User: Which surface of the target does this small helical binder cover? The target is a SnoaL-like domain-containing protein from Bacteroidota.

Target: MNNYKALVKEAFSKVLMDPIFDEEMIARYFDVSYRQFVDGKELNYEQFVAHMALVKQRTTRLEFLYNTVIEEGNIVFTNHIVTATKPDGTVASAHLIAEFHIENGKITYCSELSRLLSGPEEDRDLGSAH

Starting binder: SEEEERRREREAELFRSIMAKVREMIEEGYSKEKIKLFLLIPPVPVDVLEEVEEELDREFERRSR

Predicted structure:
């Protein structure tokens, strides 16, 4: 009964958390008609793919921690935290609420709101000194 | 074309919106590398992100005095 939630979690795992950029894997989970709205600003499928390529190029790790995942029909809502790590060890996190629509086994729509987390600690680098 | 012009207008508006947030993060004391990583989390058109990163570099140089 919850295949839609499982599809979204699998997409997060195979497309977003996997450090390898793989256009074929993206196409397996996201339809070419895909639209994403980030704080009300739209991206199309090709812009999403290009963004993913850049993320994989500039980060070593993305982690997703799920607070809540629910579905109603073909709509999935997630409440989750994303944590990204750069090669130099820099870490940043954001808290997201996202709405996904699934059609014919693929994600066709996402609308998300996010809040950047100031994080567990001050990360000012004023010489970290002594 | 009209569609291309509207797209450019949306991207310019997006650039200004993101730069406003970037300036806030600078005032809060985040490092340049931390800000760059924050900018990667929400999807953004790549060319807008590149312009933001260039301006971010300039902002840090201006404030280093």
């Amino acid at each position: 009964m919850n295949n839609y939630k499982a599809l979204v979690k699998e997409a997060f795992s195979k497309v977003l958390m996997d450090p390898i950029f793989d256009e074929e894997m993206i196409a397996r989970y996201f339809d070419v008609s895909y639209r994403q709205f980030v704080d009300g600003k739209e991206l199309n499928y090709e812009q999403f793919v290009a963004h993913m390529a850049l993320v994989k190029q500039r980060t070593t790790r993305l982690e997703f921690l799920y607070n809540t995942v629910i579905e109603e029909g073909n709509i999935v809502f997630t409440n989750h935290i994303v944590t990204a790590t750069k090669p130099d060890g820099t870490v940043a996190s954001a808290h997201l609420i996202a709405e996904f629509h699934i059609e014919n086994g693929k994600i066709t729509y996402c609308s998300e709101l996010s809040r950047l987390l100031s994080g567990p600690e001050e990360d000012r680098d004023l010489g970290s000194a002594h | 074309s009209e569609e291309e012009e509207r797209r450019r207008e949306r991207e310019a508006e997006l650039f200004r919106s993101i730069m406003a947030k970037v300036r806030e993060m600078i005032e809060e004391g985040y490092s340049k590398e931390k800000i760059k990583l924050f900018l990667l989390i929400p999807p953004v058109p790549v060319d807008v992100l590149e312009e933001v990163e260039e301006e971010l570099d300039r902002e840090f140089e201006r404030r280093s005095r």

Advisor: It covers several strands, including target V38, A84, A92 and L116, and a neighboring helix bearing H51, L54 and R58. All structures and binding effects here are computed, and none is measured.

User: What do R to Q at position 10, Y to F at position 30 and F to Y at position 38 do to binding?

Advisor: Predicted binding is about unchanged, so the parent sequence, the best design so far, stays. Binder F30 settles against target L116, L117 and S118, where tyrosine made little contact. Binder Y38 trades target A92 for A94 and R115, and hydrogen-bonds to S114. Position 10 makes no lasting contact either way.

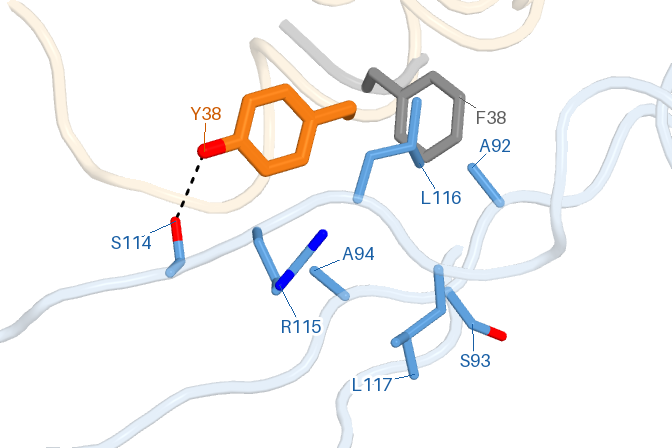
F to Y at position 38 near target S114 and L116, with the old side chain gray, the new one orange and target residues blue. These views use one predicted model apiece and draw its polar contacts as dashes; the description keeps to bonds found in a majority of the models.

User: Would L to I at position 14, K to E at position 34 and V to L at position 44 tighten or loosen the grip?

Advisor: Neither, the predictions suggest. Reversing the charge at binder position 34 loses a salt bridge to target D123 and a hydrogen bond to the V91 backbone. A new salt bridge from binder E13 to target K41 may compensate. Positions 14 and 44 keep similar contacts.

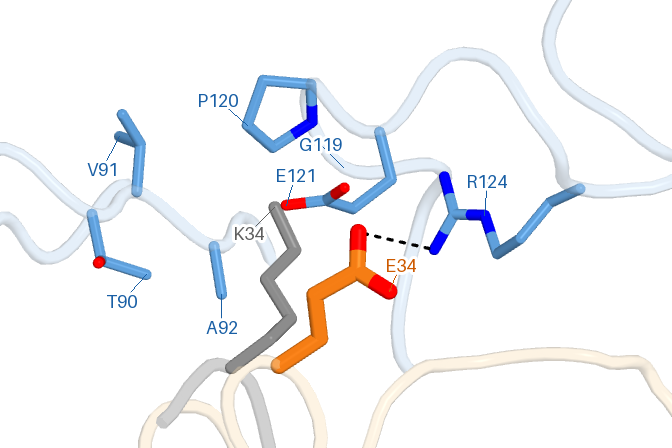
K to E at position 34 near target T90, V91 and A92.

User: Would ordering E to V at position 13, I to F at position 41 and V to I at position 46 give me a better binder?

Advisor: No, a much worse one is predicted. Binder F41 meets the same target residues as isoleucine, including A84 and A94, though its ring may fit poorly. Binder I46 loses target L54, and V13 makes no lasting contact. These modest shifts leave the size of the drop unexplained.

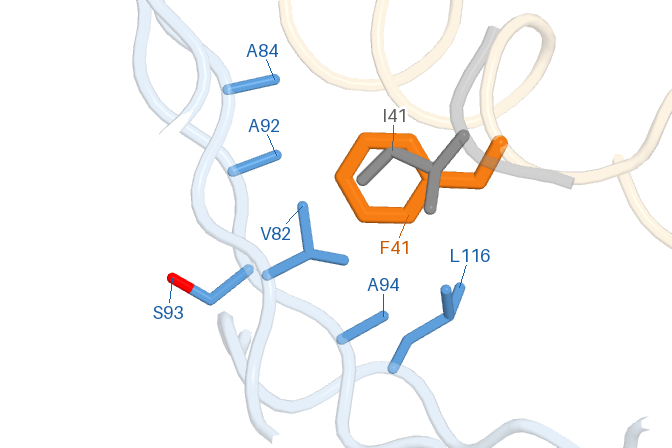
I to F at position 41 near target A84, A92 and A94.

User: Should I prioritize Y to W at position 30, V to A at position 44 and L to W at position 49?

Advisor: No, predicted binding falls. Binder W30 rests on target S118, and W49 reaches R58 as well as L54, while A44 remains marginal. However, binder P45 loses target L43 and binder V46 loses L54, so the added bulk may displace neighboring contacts.

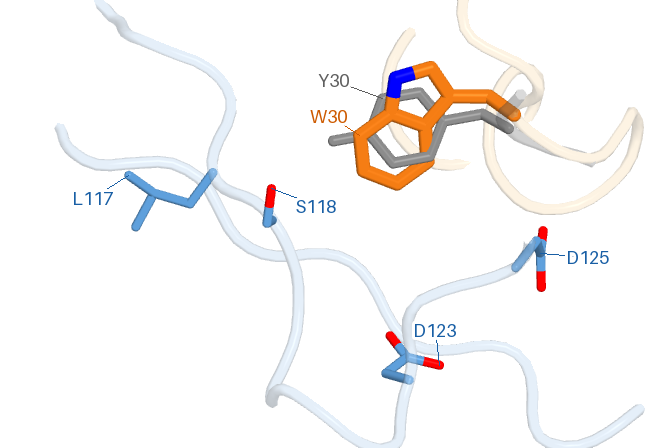
Y to W at position 30 near target L117 and S118.

User: For tighter binding, is E to N at position 11, L to R at position 40 and E to Y at position 53 worth synthesizing?

Advisor: No, it is expected to bind far worse, and no reliable bound arrangement emerges. In the parent sequence, binder L40 lies against target L54 and R58, and binder E53 pairs with R58. Placing a positive charge beside R58 while removing its partner could be costly. Position 11 had no stable contact to lose.

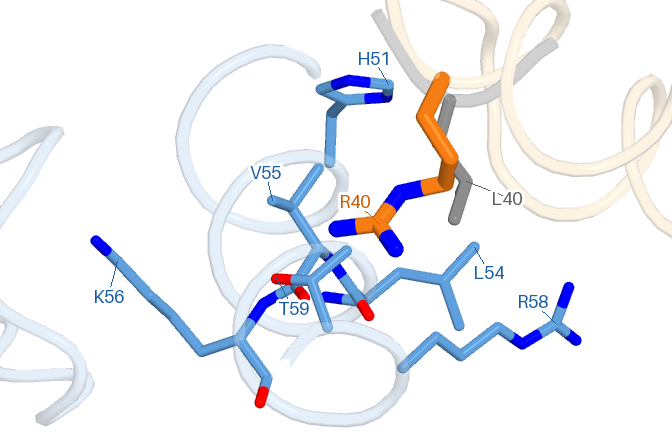
L to R at position 40, overlaid on the earlier design's pose, near target L54 and R58.

User: How is binding affected by Y to F at position 30, F to Y at position 38 and P to I at position 42?

Advisor: Predicted binding becomes stronger, and this becomes the parent sequence. Binder F30 and Y38 repeat their contacts from the first step. Where proline only grazed the target, binder I42 lies against V38 and makes a backbone hydrogen bond to H51. The first step was neutral with the same aromatic pair, which points to I42, although that variant also altered position 10.

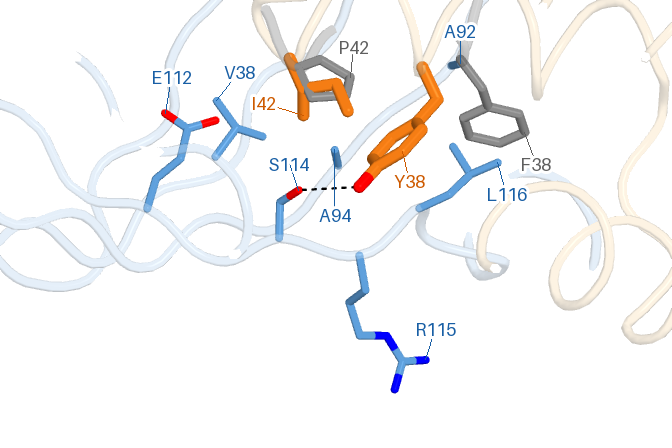
F to Y at position 38 and P to I at position 42 near target V38, S114 and L116.

User: Does the grip tighten or loosen with S to M at position 17, K to E at position 34 and V to L at position 44?

Advisor: It is predicted to loosen. Binder M17 gains target K41 and L44 keeps the backbone bond to H51, but E34 loses the bond to V91. Binder K21 also loses its recently gained bond to the target S114 backbone. E34 and L44 appeared in a neutral variant earlier, so M17 or the changed parent sequence may matter.

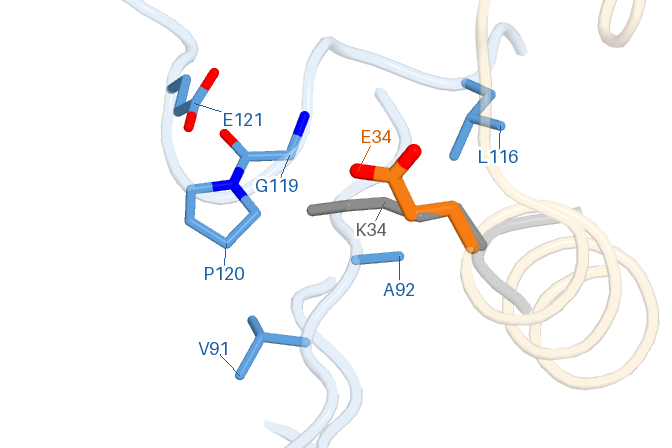
K to E at position 34 near target V91, A92 and P120.

User: Would I get a better binder from E to D at position 33, L to K at position 40 and E to K at position 53?

Advisor: No, a far worse one by prediction, with no dependable placement on the target. Binder E33 was only brushing target T90. The likelier trouble is losing the leucine packing and the salt bridge at target R58, where both lysines could be repelled.

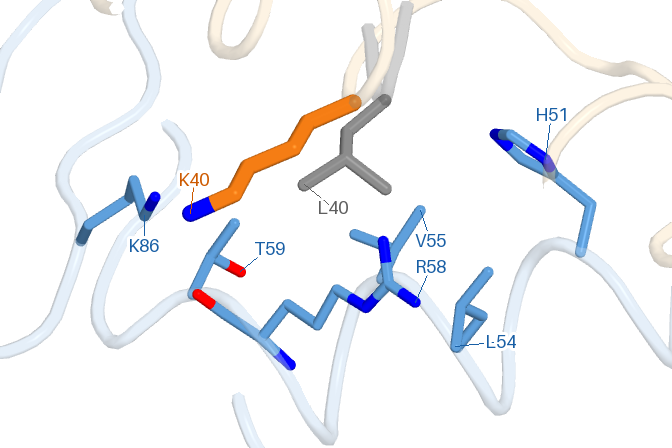
L to K at position 40, overlaid on the earlier design's pose, near target V55 and R58.

User: Do Y to Q at position 38, P to N at position 43 and E to Y at position 53 deserve priority?

Advisor: No, computed binding falls sharply. Binder Q38 bonds to the target S93 backbone but gives up A94, R115 and S114. Binder N43 loses proline's packing on target V38 and L43, and Y53 cannot form the R58 salt bridge. Binder I42 also leaves target V38, so the damage is widespread and hard to assign.

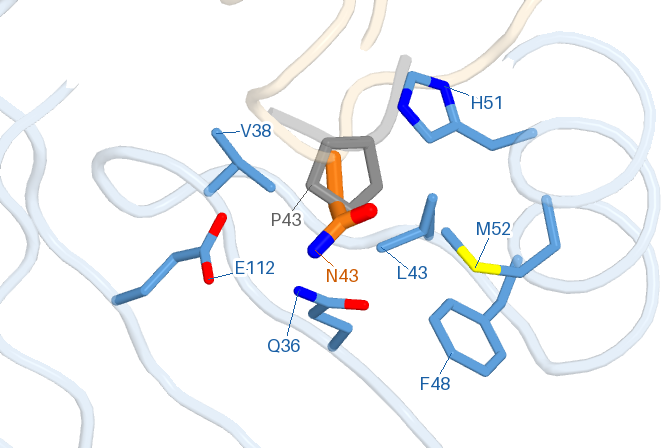
P to N at position 43 near target Q36, V38 and H51.

User: Is G to A at position 29, L to W at position 37 and V to E at position 44 worth making?

Advisor: No, predicted binding is far worse, and the complex has no trustworthy geometry. Binder L37 lay against target A84, K86 and T90 through A92, where tryptophan may be too large. A charge at position 44, near target H51, or losing the flexible loop glycine could also contribute.

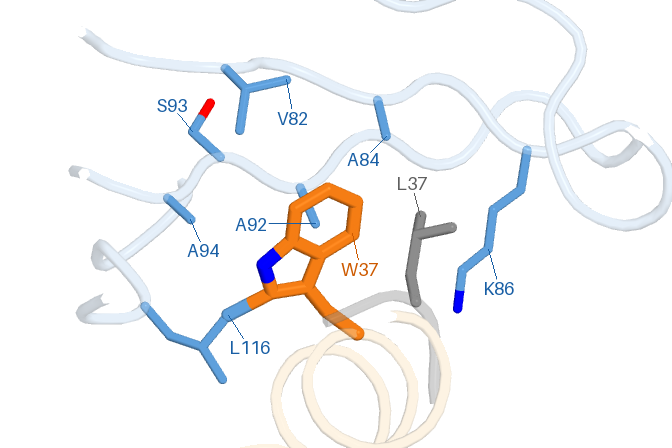
L to W at position 37 near target A84, K86 and A92.

User: What follows for binding from F to L at position 30, L to F at position 40 and I to V at position 42?

Advisor: It becomes much weaker in the prediction. Binder L30 loses target L117, F40 loses V55, and V42 still touches V38 but lacks the backbone bond to H51. All these substitutions stay hydrophobic, which suggests that shape matters too.

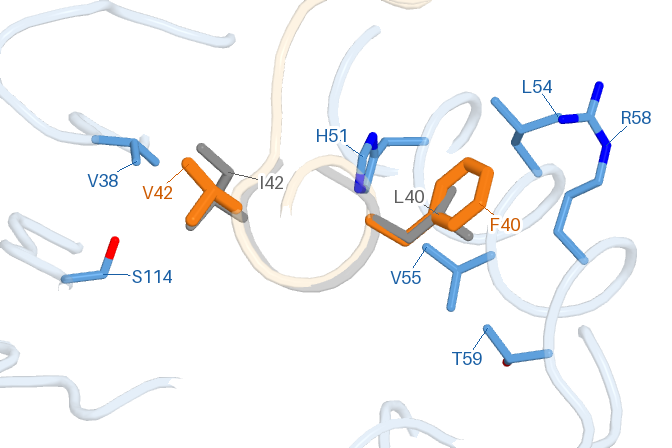
L to F at position 40 and I to V at position 42 near target V38, H51 and R58.

User: Would L to H at position 40, I to V at position 42 and E to K at position 53 firm up or relax the grip?

Advisor: They are predicted to loosen it greatly, leaving no convincing bound structure. Histidine is more polar than the leucine that covered target L54 and V55, valine shortens the side chain facing V38, and lysine may repel R58. Their separate effects are unknown.

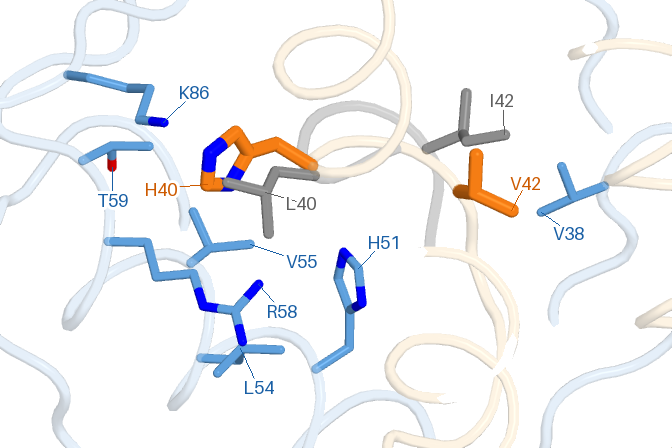
L to H at position 40 and I to V at position 42, overlaid on the earlier design's pose, near target V38, L54 and R58.

User: Would ordering K to R at position 21, L to G at position 37 and E to N at position 53 improve on my binder?

Advisor: No, an equivalent binder is predicted. Binder R21 preserves lysine's links to target D39 and S114. G37 gives up most of leucine's packing and N53 loses the R58 salt bridge, so both seem dispensable here. New contacts, such as binder L49 with target L54, may offset them.

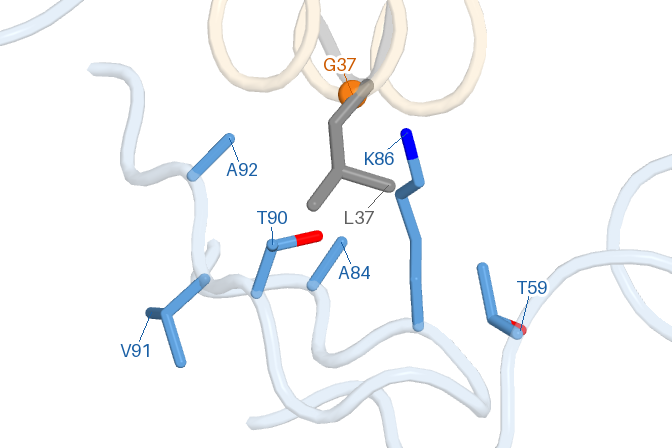
L to G at position 37 near target A84, K86 and A92.

User: Should I favor F to R at position 30, K to R at position 34 and I to L at position 42?

Advisor: No, modelled binding falls. Binder R30 loses target L117 but hydrogen-bonds to S118, and R34 adds a salt bridge to E122. Binder L42 keeps target V38, yet the backbone bonds from positions 42 and 44 to H51 both vanish, perhaps outweighing the gains.

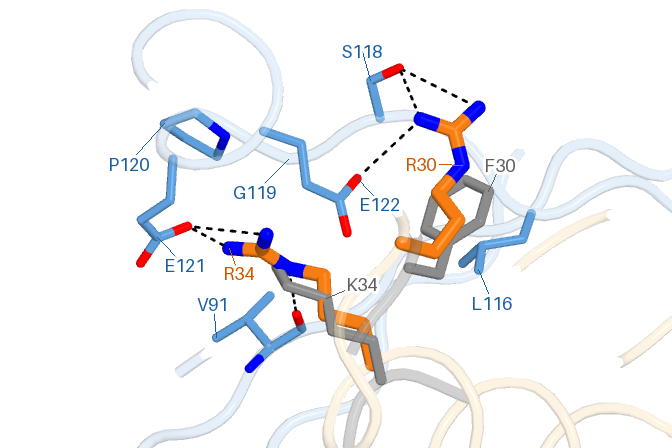
K to R at position 34 and F to R at position 30 near target S118 and E122.

User: If I want tighter binding, should I synthesize K to Y at position 21, Y to D at position 38 and P to Q at position 43?

Advisor: No, it is expected to bind far worse. Binder Y21 loses the links to target D39 and S114, and D38 retains only L116. Binder Q43 hydrogen-bonds to target Q36, but neighboring I42 loses V38 and H51. Several attachments go together, so no single cause stands out.

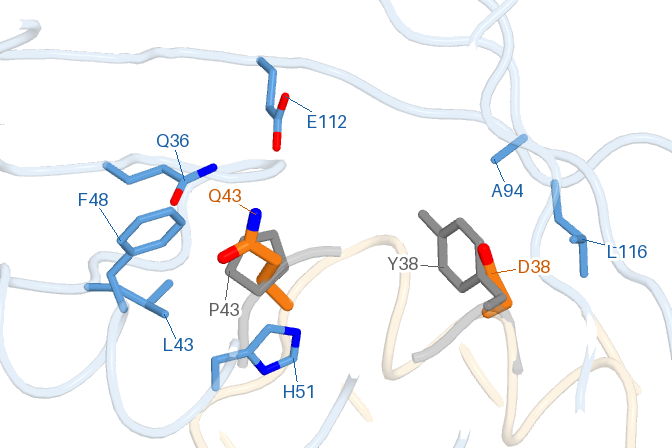
P to Q at position 43 and Y to D at position 38 near target Q36, H51 and L116.

User: What consequence do E to I at position 11, L to S at position 40 and I to L at position 41 have?

Advisor: Predicted binding becomes much weaker. Binder S40 hydrogen-bonds to target R58 but abandons L54 and V55. Binder L41 loses target V82 and A94, and takes up a backbone bond to H51 as positions 40 and 44 lose theirs, suggesting a local shift. Position 11 stays out of steady contact.

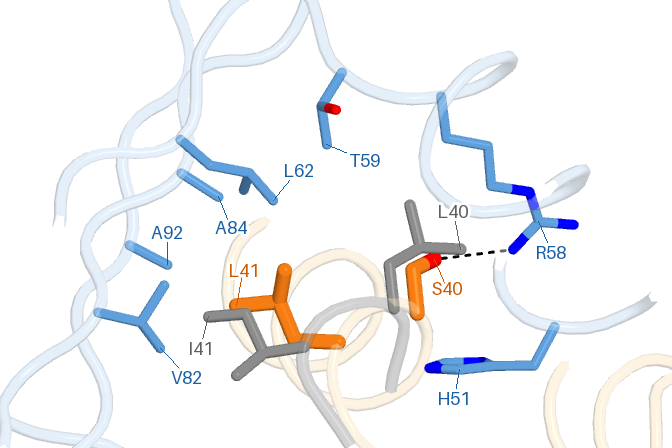
I to L at position 41 and L to S at position 40 near target H51, R58 and A84.

User: Would L to I at position 14, L to A at position 37 and P to S at position 43 tighten or loosen the grip?

Advisor: They are predicted to tighten it, and all are carried forward. Binder I14 stays on target K41, now joined by binder E13 and S17. Binder A37 touches only target K86, which binder L40 also reaches while leaving L54. Binder S43 exchanges proline's packing for a hydrogen bond to target Q36. Smaller side chains may let the binder settle better, but no substitution is isolated.

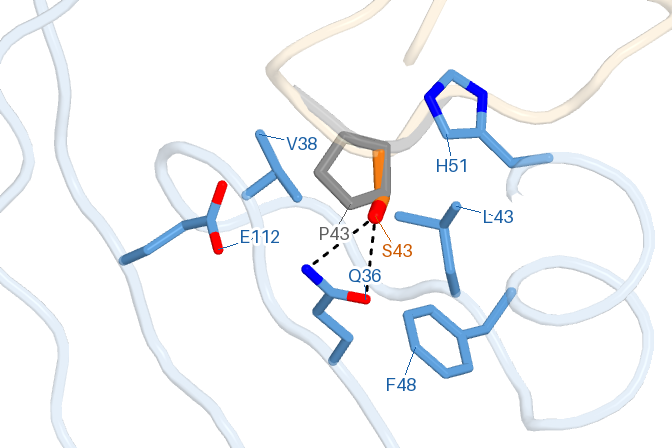
P to S at position 43 near target Q36, V38 and H51.

User: Which design comes out best, and what does this target want?

Advisor: That variant has the best predicted binding, with a confidently modelled interface. It differs from the start by I14, F30, A37, Y38, I42 and S43.

Best binder: SEEEERRREREAEIFRSIMAKVREMIEEGFSKEKIKAYLLIISVPVDVLEEVEEELDREFERRSR

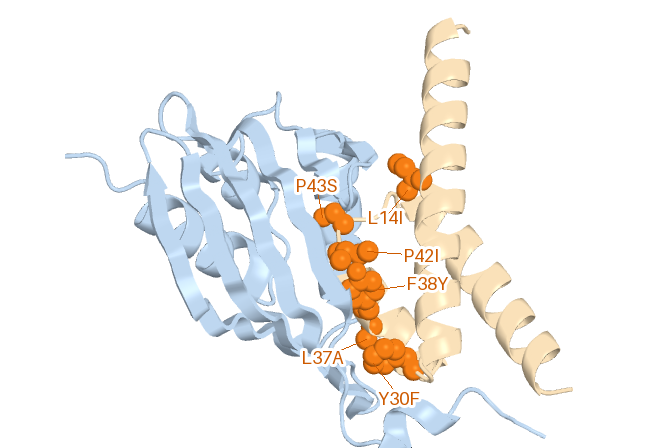
The final complex, with the target pale blue, the binder pale orange and side chains that differ from the start as orange spheres.

The predictions favor a hydrophobic center of binder L40 by target R58 and K86, I41 on V82, A84 and A94, and I42 on V38, with the backbone here bonding to H51. Every variant replacing one of these three fares worse, though always alongside other substitutions.

Around that center, they favor aromatic binder F30 and Y38 on target L116, a positive residue at position 21 facing D39, and K34 bonding to the V91 backbone. Small residues suit position 37, and serine suits position 43 beside target Q36. Binder E53 pairs with target R58, though asparagine appears tolerable.

The predictions argue against positive binder residues near target R58, tryptophan at position 37, short polar replacements for Y38, and substitutions that disturb the backbone bonds to target H51.